Designing a Minibinder for a Cupin Barrel Protein

A surface that mixes aromatic rings, histidines and charged groups poses a chemical problem: a binder must cover the greasy parts without stranding polar groups away from water. Here that surface lies mostly on the strands and loops of a Cupin 2 conserved barrel domain-containing protein from Aspergillaceae.

Target sequence: MLHSIRRSKNTPARLRHASTRRVEGRERMAAETYPIGTRGECERLVRDWGFRNVFTWSDGSNAHYPPHRHGGLTTHLIIRGSMTVTYPEDNASLHGGEVKKETHGVGARVDVPAGKLHEVWMGDGGCEYVIGE

Starting binder, 63 residues: MSFNFSNLTAAELKKIMEFLMEIMKALREASGGDDDDDPFYYDIIIMLKMLASNLQKELDELE

Backbone model:
């Protein structure tokens, strides 16, 4: 069952923030923390950023994704728990071989460019996030 | 997602969920070797996660 029926709500939250927020597209320019409402509201926000395939996923405590790539740009809006990411190519080329890990909490948007190698660990309490691709 | 799950029972949906989880596990194991340069496995895993997410929404409506 896909709930893509053309009955989507026109949510006031987007209009409420228009005067103080830049409209975010798939090409993010600045880091921000987003307010986290219902799952449906978070999925709508990610669709409004321009991602076509949007869904929510939850990983358990300390789930680990070894280094991998995706064919397209992916975004992750953290709605519960935490996610830690490293980029082996940056570690080698920008950080002198030092592994730099970045931990993201609730409200963070984490974008991984198409083809970029990344490794991920979910926090001790797991992580729930909205994926867009 | 073009699949229509509305004609399936909760038991059938749970069986499909079990199967999707097994496929994703197998894909992760296949990608764990020297294939970190190939997005094939994880591109499929994302599609399967999306299908599983839609199945879970259907199960939630039945329960």
């Amino acid at each position: 069952m896909l709930h893509s029926i053309r009955r989507s709500k026109n949510t006031p939250a987007r209009l409420r923030h228009a005067s103080t927020r830049r409209v975010e597209g798939r090409e993010r320019m600045a880091a921000e923390t987003y307010p986290i409402g219902t799952r449906g509201e978070c999925e709508r926000l990610v669709r409004d950023w321009g991602f076509r395939n949007v869904f929510t996923w939850s990983d358990g405590s300390n789930a680990h994704y070894p280094p991998h790539r995706h064919g397209g740009l992916t975004t992750h809006l953290i709605i519960r728990g935490s996610m830690t990411v490293t980029y082996p190519e940056d570690n080698a080329s920008l950080h002198g071989g030092e592994v730099k890990k970045e931990t993201h909490g609730v409200g963070a948007r984490v974008d991984v460019p198409a083809g970029k190698l990344h490794e991920v660990w979910m926090g001790d309490g797991g992580c729930e996030y909205v994926i867009g691709e | 997602m073009s699949f229509n799950f509305s004609n399936l029972t909760a038991a059938e949906l749970k069986k499909i969920m079990e199967f999707l989880m097994e496929i994703m596990k197998a894909l992760r194991e296949a990608s764990g070797g020297d294939d970190d340069d190939d997005p094939f496995y994880y591109d499929i895993i994302i599609m399967l996660k999306m299908l599983a997410s839609n199945l879970q929404k259907e199960l939630d409506e039945l329960e």

However plausible they seem, all structures and binding effects here are computed, not measured. Each variant is made from and compared with the baseline, the best design so far. Replacements are always in the binder.

Problem: Tell me if Lys49Arg with Glu58Ala compromises binding.

Solution: Yes, predicted binding suffers. In the binder's second helix, Arg49 still lies against target Phe55 and Trp57, but its hydrogen bond moves from target Tyr65 to Tyr129. Position 58 makes no lasting contact either way. Lysine may fit these rings better, though neither replacement is tested alone.

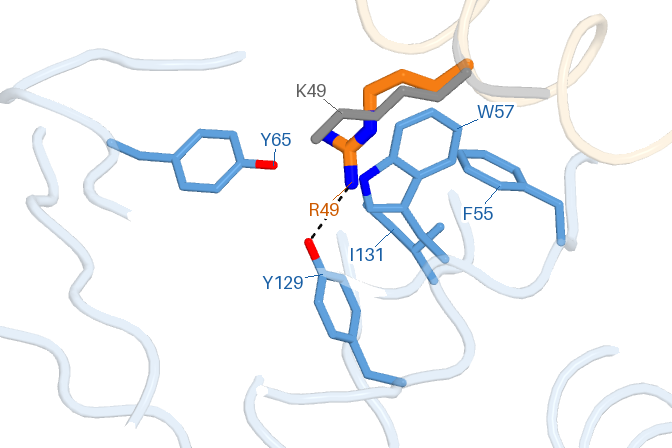
Lys49Arg near target Phe55, Trp57, Tyr65 and Tyr129, with the old side chain gray, the new one orange and target residues blue. The close-ups each come from a single predicted structure, whose polar contacts are dashed; some don't hold up in repeat predictions, and the text doesn't count them.

Problem: Consider Arg28Gln with Asp43Gln. Does the pair raise, lower or preserve binding?

Solution: It lowers predicted binding. In the first helix, Arg28 hydrogen-bonds to target Tyr65, which the shorter glutamine only grazes. In the second, Gln43 trades aspartate's contacts with target His70 and the Gly71 backbone for a hydrogen bond to target Glu133. Either loss could matter.

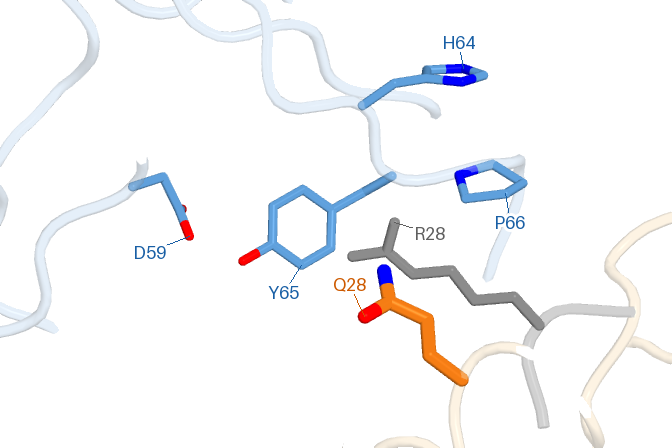
Arg28Gln beside target His64, Tyr65 and Pro66.

Problem: Suppose Gly32Glu were introduced. What would happen to binding?

Solution: It would likely improve. At the end of the first helix, glutamate reaches target Pro66, which glycine does not, and binder Asp37 settles against target Arg69 and Leu117. Replacing flexible glycine may also steady the helix. This variant becomes the baseline.

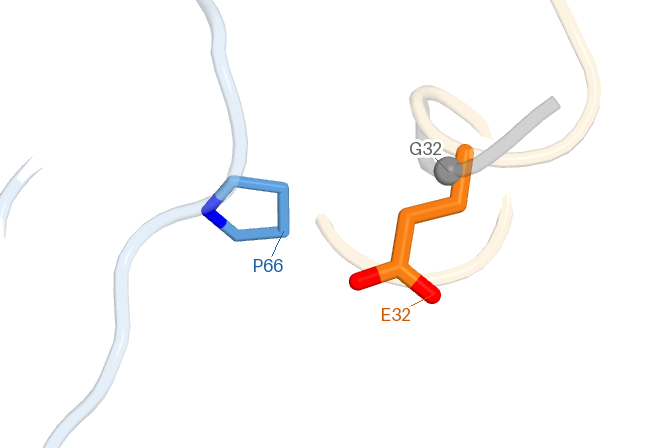
Gly32Glu beside target Pro66.

Problem: Tell me if Met47Tyr weakens binding.

Solution: No, predicted binding is essentially intact. Neither side chain at this second-helix position engages the target, which probably explains the tolerance, although binder Asp37 loses a backbone hydrogen bond to target Arg69. The baseline keeps Met47.

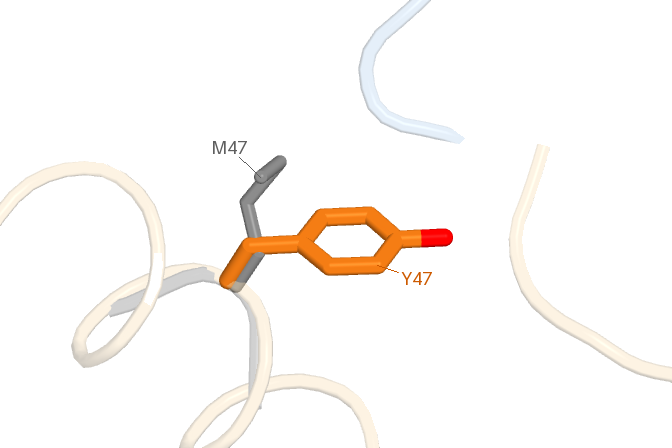
Met47Tyr, with no target residue close enough to draw.

Problem: Consider Glu32Arg. Does it raise, lower or preserve binding?

Solution: It roughly preserves predicted binding. The contact with target Pro66 disappears, the binder repositions, and its Asp36 takes over contacts with target Arg69 and Leu117 from Asp37. The earlier gain may therefore owe more to removing glycine than to glutamate's charge. Glu32 stays.

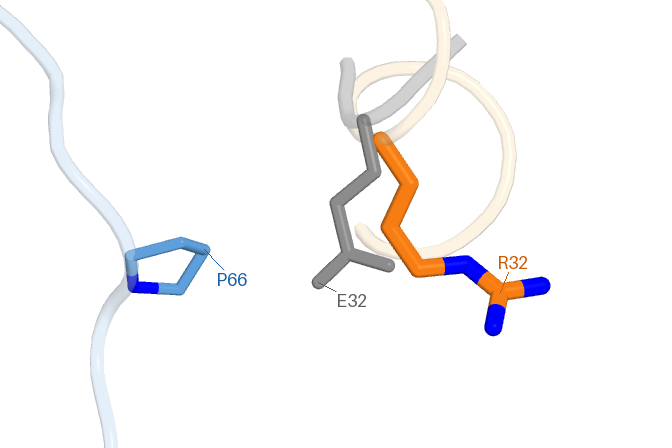
Glu32Arg near target Pro66.

Problem: Suppose Glu32Lys and Asp43Glu were introduced. What would happen to binding?

Solution: It would probably weaken. Lys32 leaves target Pro66, and binder Asp37 loses some contact with target Arg69 and Leu117. Glu43 retains the hydrogen bond to target Gly71 but brings its negative charge near target Glu133. Since position 32 tolerates arginine, this repulsion is the likelier cause.

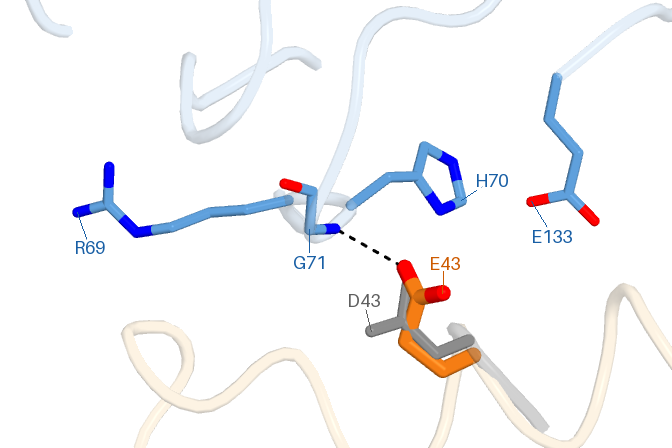
Asp43Glu among target Arg69, His70, Gly71 and Glu133.

Problem: Tell me if Asp37Glu with Asp43Asn compromises binding.

Solution: Yes, predicted binding falls sharply. In the binder's loop, Glu37 keeps the salt bridge to target Arg69 but loses the backbone hydrogen bond and the close fit against Arg69 and Leu117. Neutral Asn43 lets go of target Gly71. Both replacements look conservative, yet together they appear to loosen the hold on this target loop.

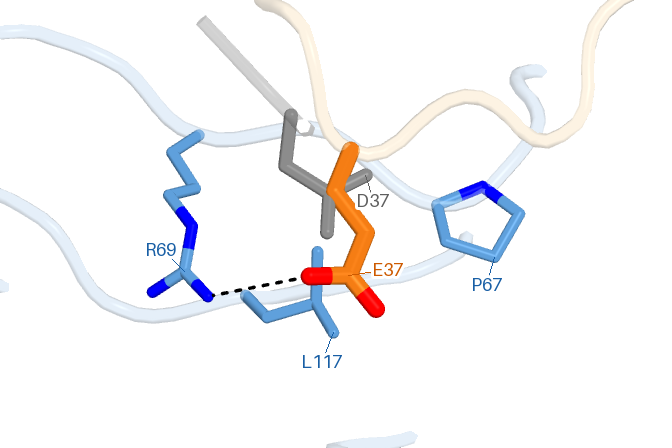
Asp37Glu near target Pro67, Arg69 and Leu117.

Problem: Consider Met50Lys. Does it raise, lower or preserve binding?

Solution: It lowers predicted binding. From the second helix, Met50 rests on the target's strand residues Asn53 and Phe55. Lysine keeps the Phe55 contact and hydrogen-bonds to Asn53, but that bond may not repay the cost of drawing its compact charge away from water.

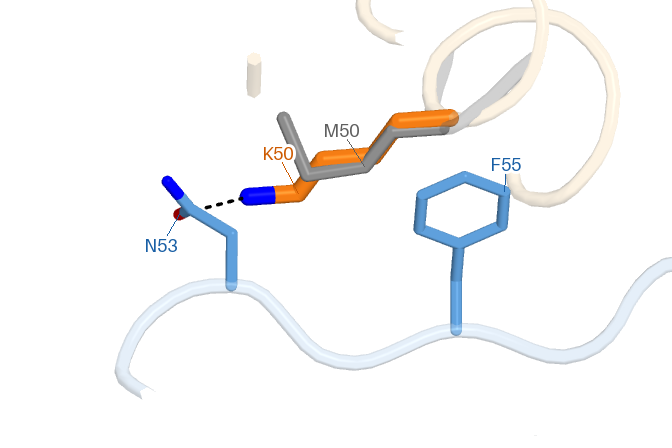
Met50Lys beside target Asn53 and Phe55.

Problem: Suppose Tyr42Leu and Ala52Val were introduced. What would happen to binding?

Solution: It would probably decline. In the second helix, Tyr42 spans target Tyr65, His68 and His70, whereas leucine reaches only His68. Val52, like alanine, meets target Trp57. The binder also shifts, gaining contacts at target Tyr65 and Tyr129 but losing several through its Asp37. Losing the broad ring is a plausible cause, though valine may contribute.

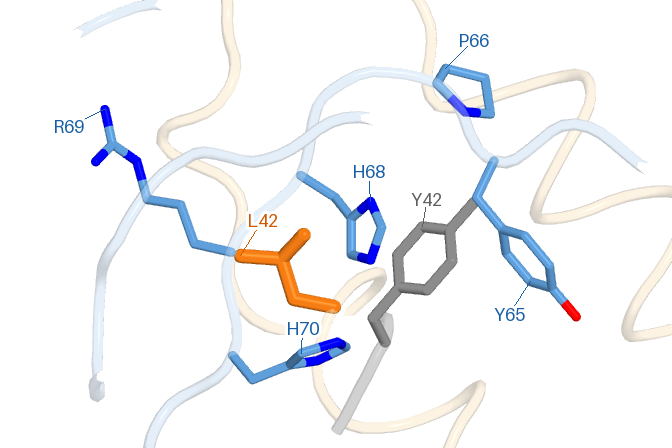
Tyr42Leu near target Tyr65, His68 and His70.

Problem: Tell me if Met50Ile weakens binding.

Solution: Yes, in the prediction it does. Isoleucine touches the same target residues, Asn53 and Phe55, so the contacts offer no explanation. Its branched shape may suit the helix or this surface less well.

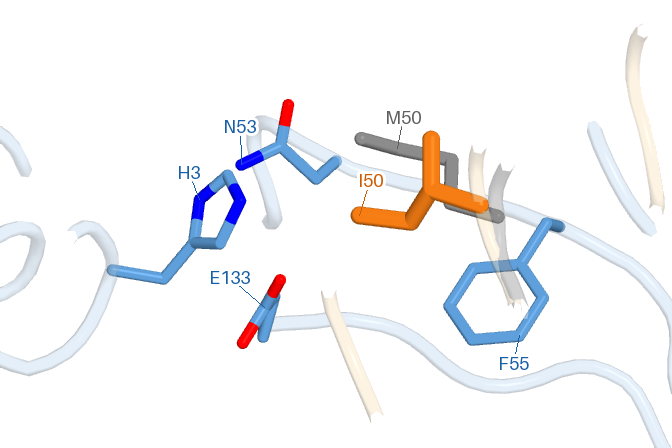
Met50Ile beside target Asn53 and Phe55.

Problem: Consider Asp43Glu with Ile46Met. Does the pair raise, lower or preserve binding?

Solution: It lowers predicted binding. Glu43 again approaches the like charge of target Glu133. One helical turn along, Met46 keeps target Phe55 but exchanges His70 for Ile131, while binder Tyr42 loses target Tyr65. The recurring repulsion casts suspicion on Glu43 without clearing methionine.

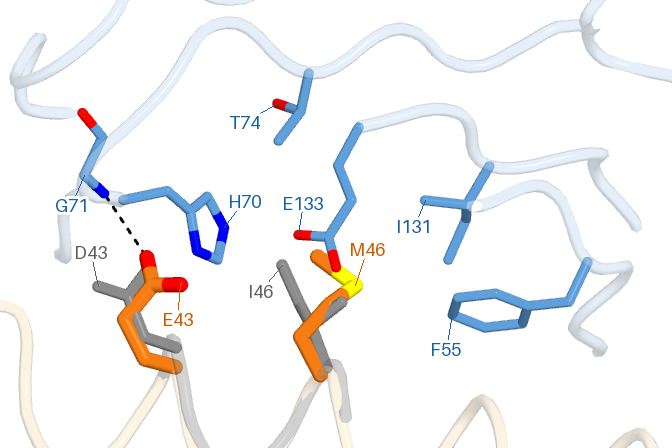
Asp43Glu and Ile46Met among target Phe55, His70, Gly71, Ile131 and Glu133.

Problem: Suppose Tyr42Trp and Ile46Leu were introduced. What would happen to binding?

Solution: It would likely strengthen. Trp42 covers target Tyr65, Pro66 and His68, giving up His70. Leu46 keeps target Phe55 and His70 and adds Ile131 and Glu133. Binder Asp43 gains a hydrogen bond to His70, and Asp36 replaces Asp37 in the backbone bond to target Arg69. The larger ring and differently branched chain seem to fill the site better, though the credit cannot be divided. Both enter the baseline.

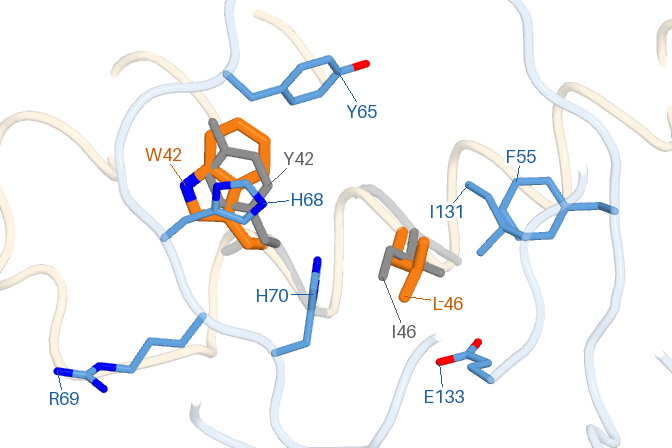
Tyr42Trp and Ile46Leu among target Phe55, Tyr65, His68, His70 and Ile131.

Problem: Tell me if Arg28Leu compromises binding.

Solution: Yes, modelled binding is weaker. In this baseline, Arg28 hydrogen-bonds to the backbone of target His64, which nonpolar leucine cannot do. Binder Asp43 also loses its bond to target His70, and Lys49 some contact with target Tyr65. Together with the glutamine variant, this suggests that both reach and hydrogen bonding matter here.

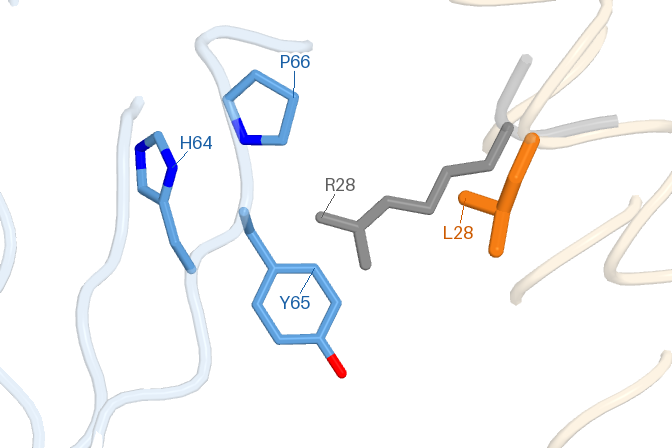
Arg28Leu near target His64, Tyr65 and Pro66.

Problem: Consider Asp36Pro with Met50Arg. Does the pair raise, lower or preserve binding?

Solution: Predicted binding is about the same. In the loop, Pro36 loses the backbone hydrogen bond to target Arg69, while binder Asp37 moves against that arginine. Arg50 keeps target Asn53 and Phe55 and adds a salt bridge to Glu133. The effects may cancel, or both may be small. Neither replacement is kept.

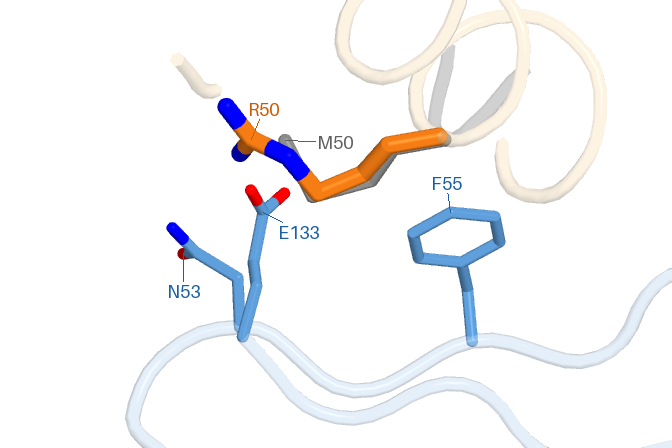
Met50Arg, in the variant carrying Asp36Pro, near target Asn53, Phe55 and Glu133.

Problem: Suppose Met50Arg were introduced alone. What would happen to binding?

Solution: Probably little would change, which implies that Asp36Pro also matters little. Arginine again lies along target Asn53 and Phe55 and pairs with Glu133. That salt bridge, absent with lysine, may just offset the cost of sheltering a charge. Met50 stays.

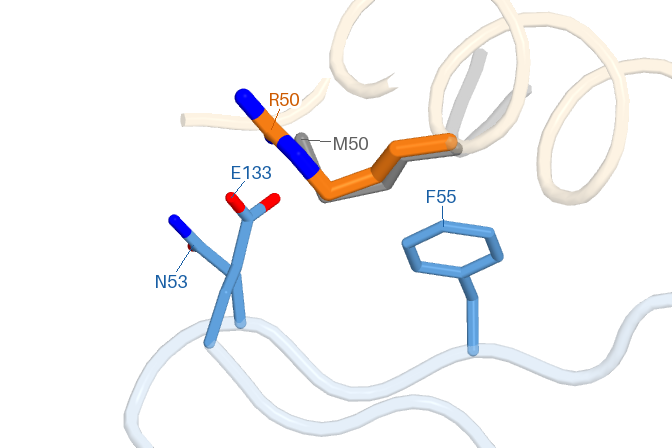
Met50Arg alone, near target Asn53, Phe55 and Glu133.

Problem: Tell me if Leu46Arg with Lys49Arg weakens binding.

Solution: Yes, predicted binding drops steeply. Arg46 hydrogen-bonds to target His70 and His76 but loses Phe55 and Glu133, while Arg49 keeps lysine's partners. Binder Asp36, Trp42 and Asp43 each lose a contact too. Burying a bulky charge at position 46 is the likely trouble, although Arg49 also appears in an earlier weaker variant.

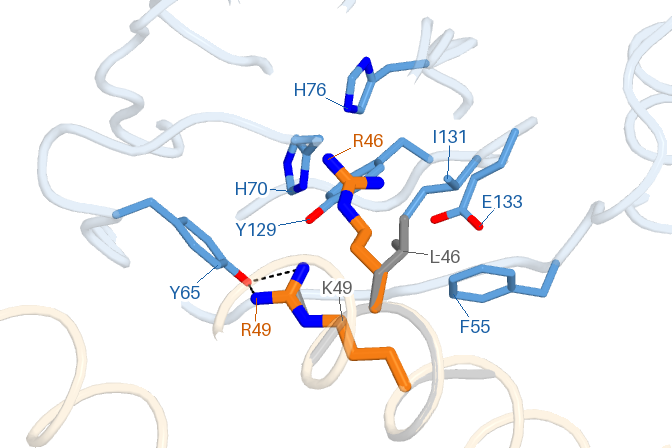
Leu46Arg and Lys49Arg near target Phe55, Tyr65, His70 and His76, with the old binder laid onto the new pose.

The best design carries Gly32Glu, Tyr42Trp and Ile46Leu. It is predicted to bind far better than the starting binder, with a confidently modelled interface.

Final sequence: MSFNFSNLTAAELKKIMEFLMEIMKALREASEGDDDDDPFYWDIILMLKMLASNLQKELDELE

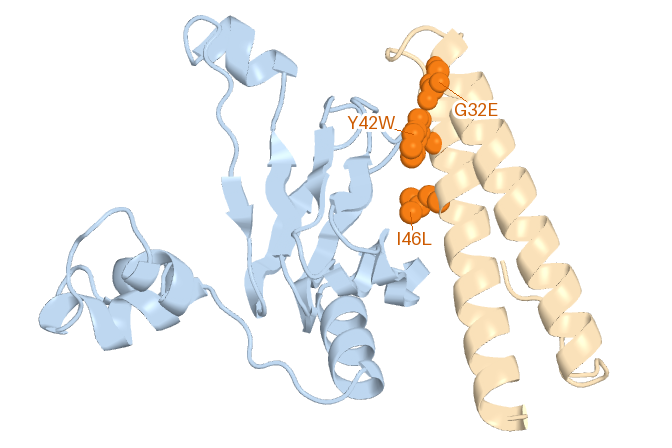
The final complex, with the target pale blue, the binder pale orange and side chains that differ from the start as orange spheres.

For this target, the predictions favor a nonpolar center on the binder's second helix: a broad aromatic at 42 over target Tyr65, Pro66 and His68, paired with leucine at 46 against Phe55, His70 and Ile131. Position 50 suits methionine or arginine over target Asn53 and Phe55. Binder Lys49, Ala52 and Ser53 cover the target's Phe55 to Trp57 stretch.

Around this center, they favor retaining polar anchors: binder Arg28 to the target His64 backbone, Asp37 to Arg69, Asp43 to His70 and Gly71, and Lys57 to Glu43. Positions 36 and 47 appear tolerant, and 32 does better with a long side chain than with glycine. They disfavor leucine at 28 and lysine or isoleucine at 50. On the less direct evidence of paired replacements, they also argue against shrinking 42, placing arginine at 46 or 49, and altering Asp43, especially by extending its negative charge toward target Glu133.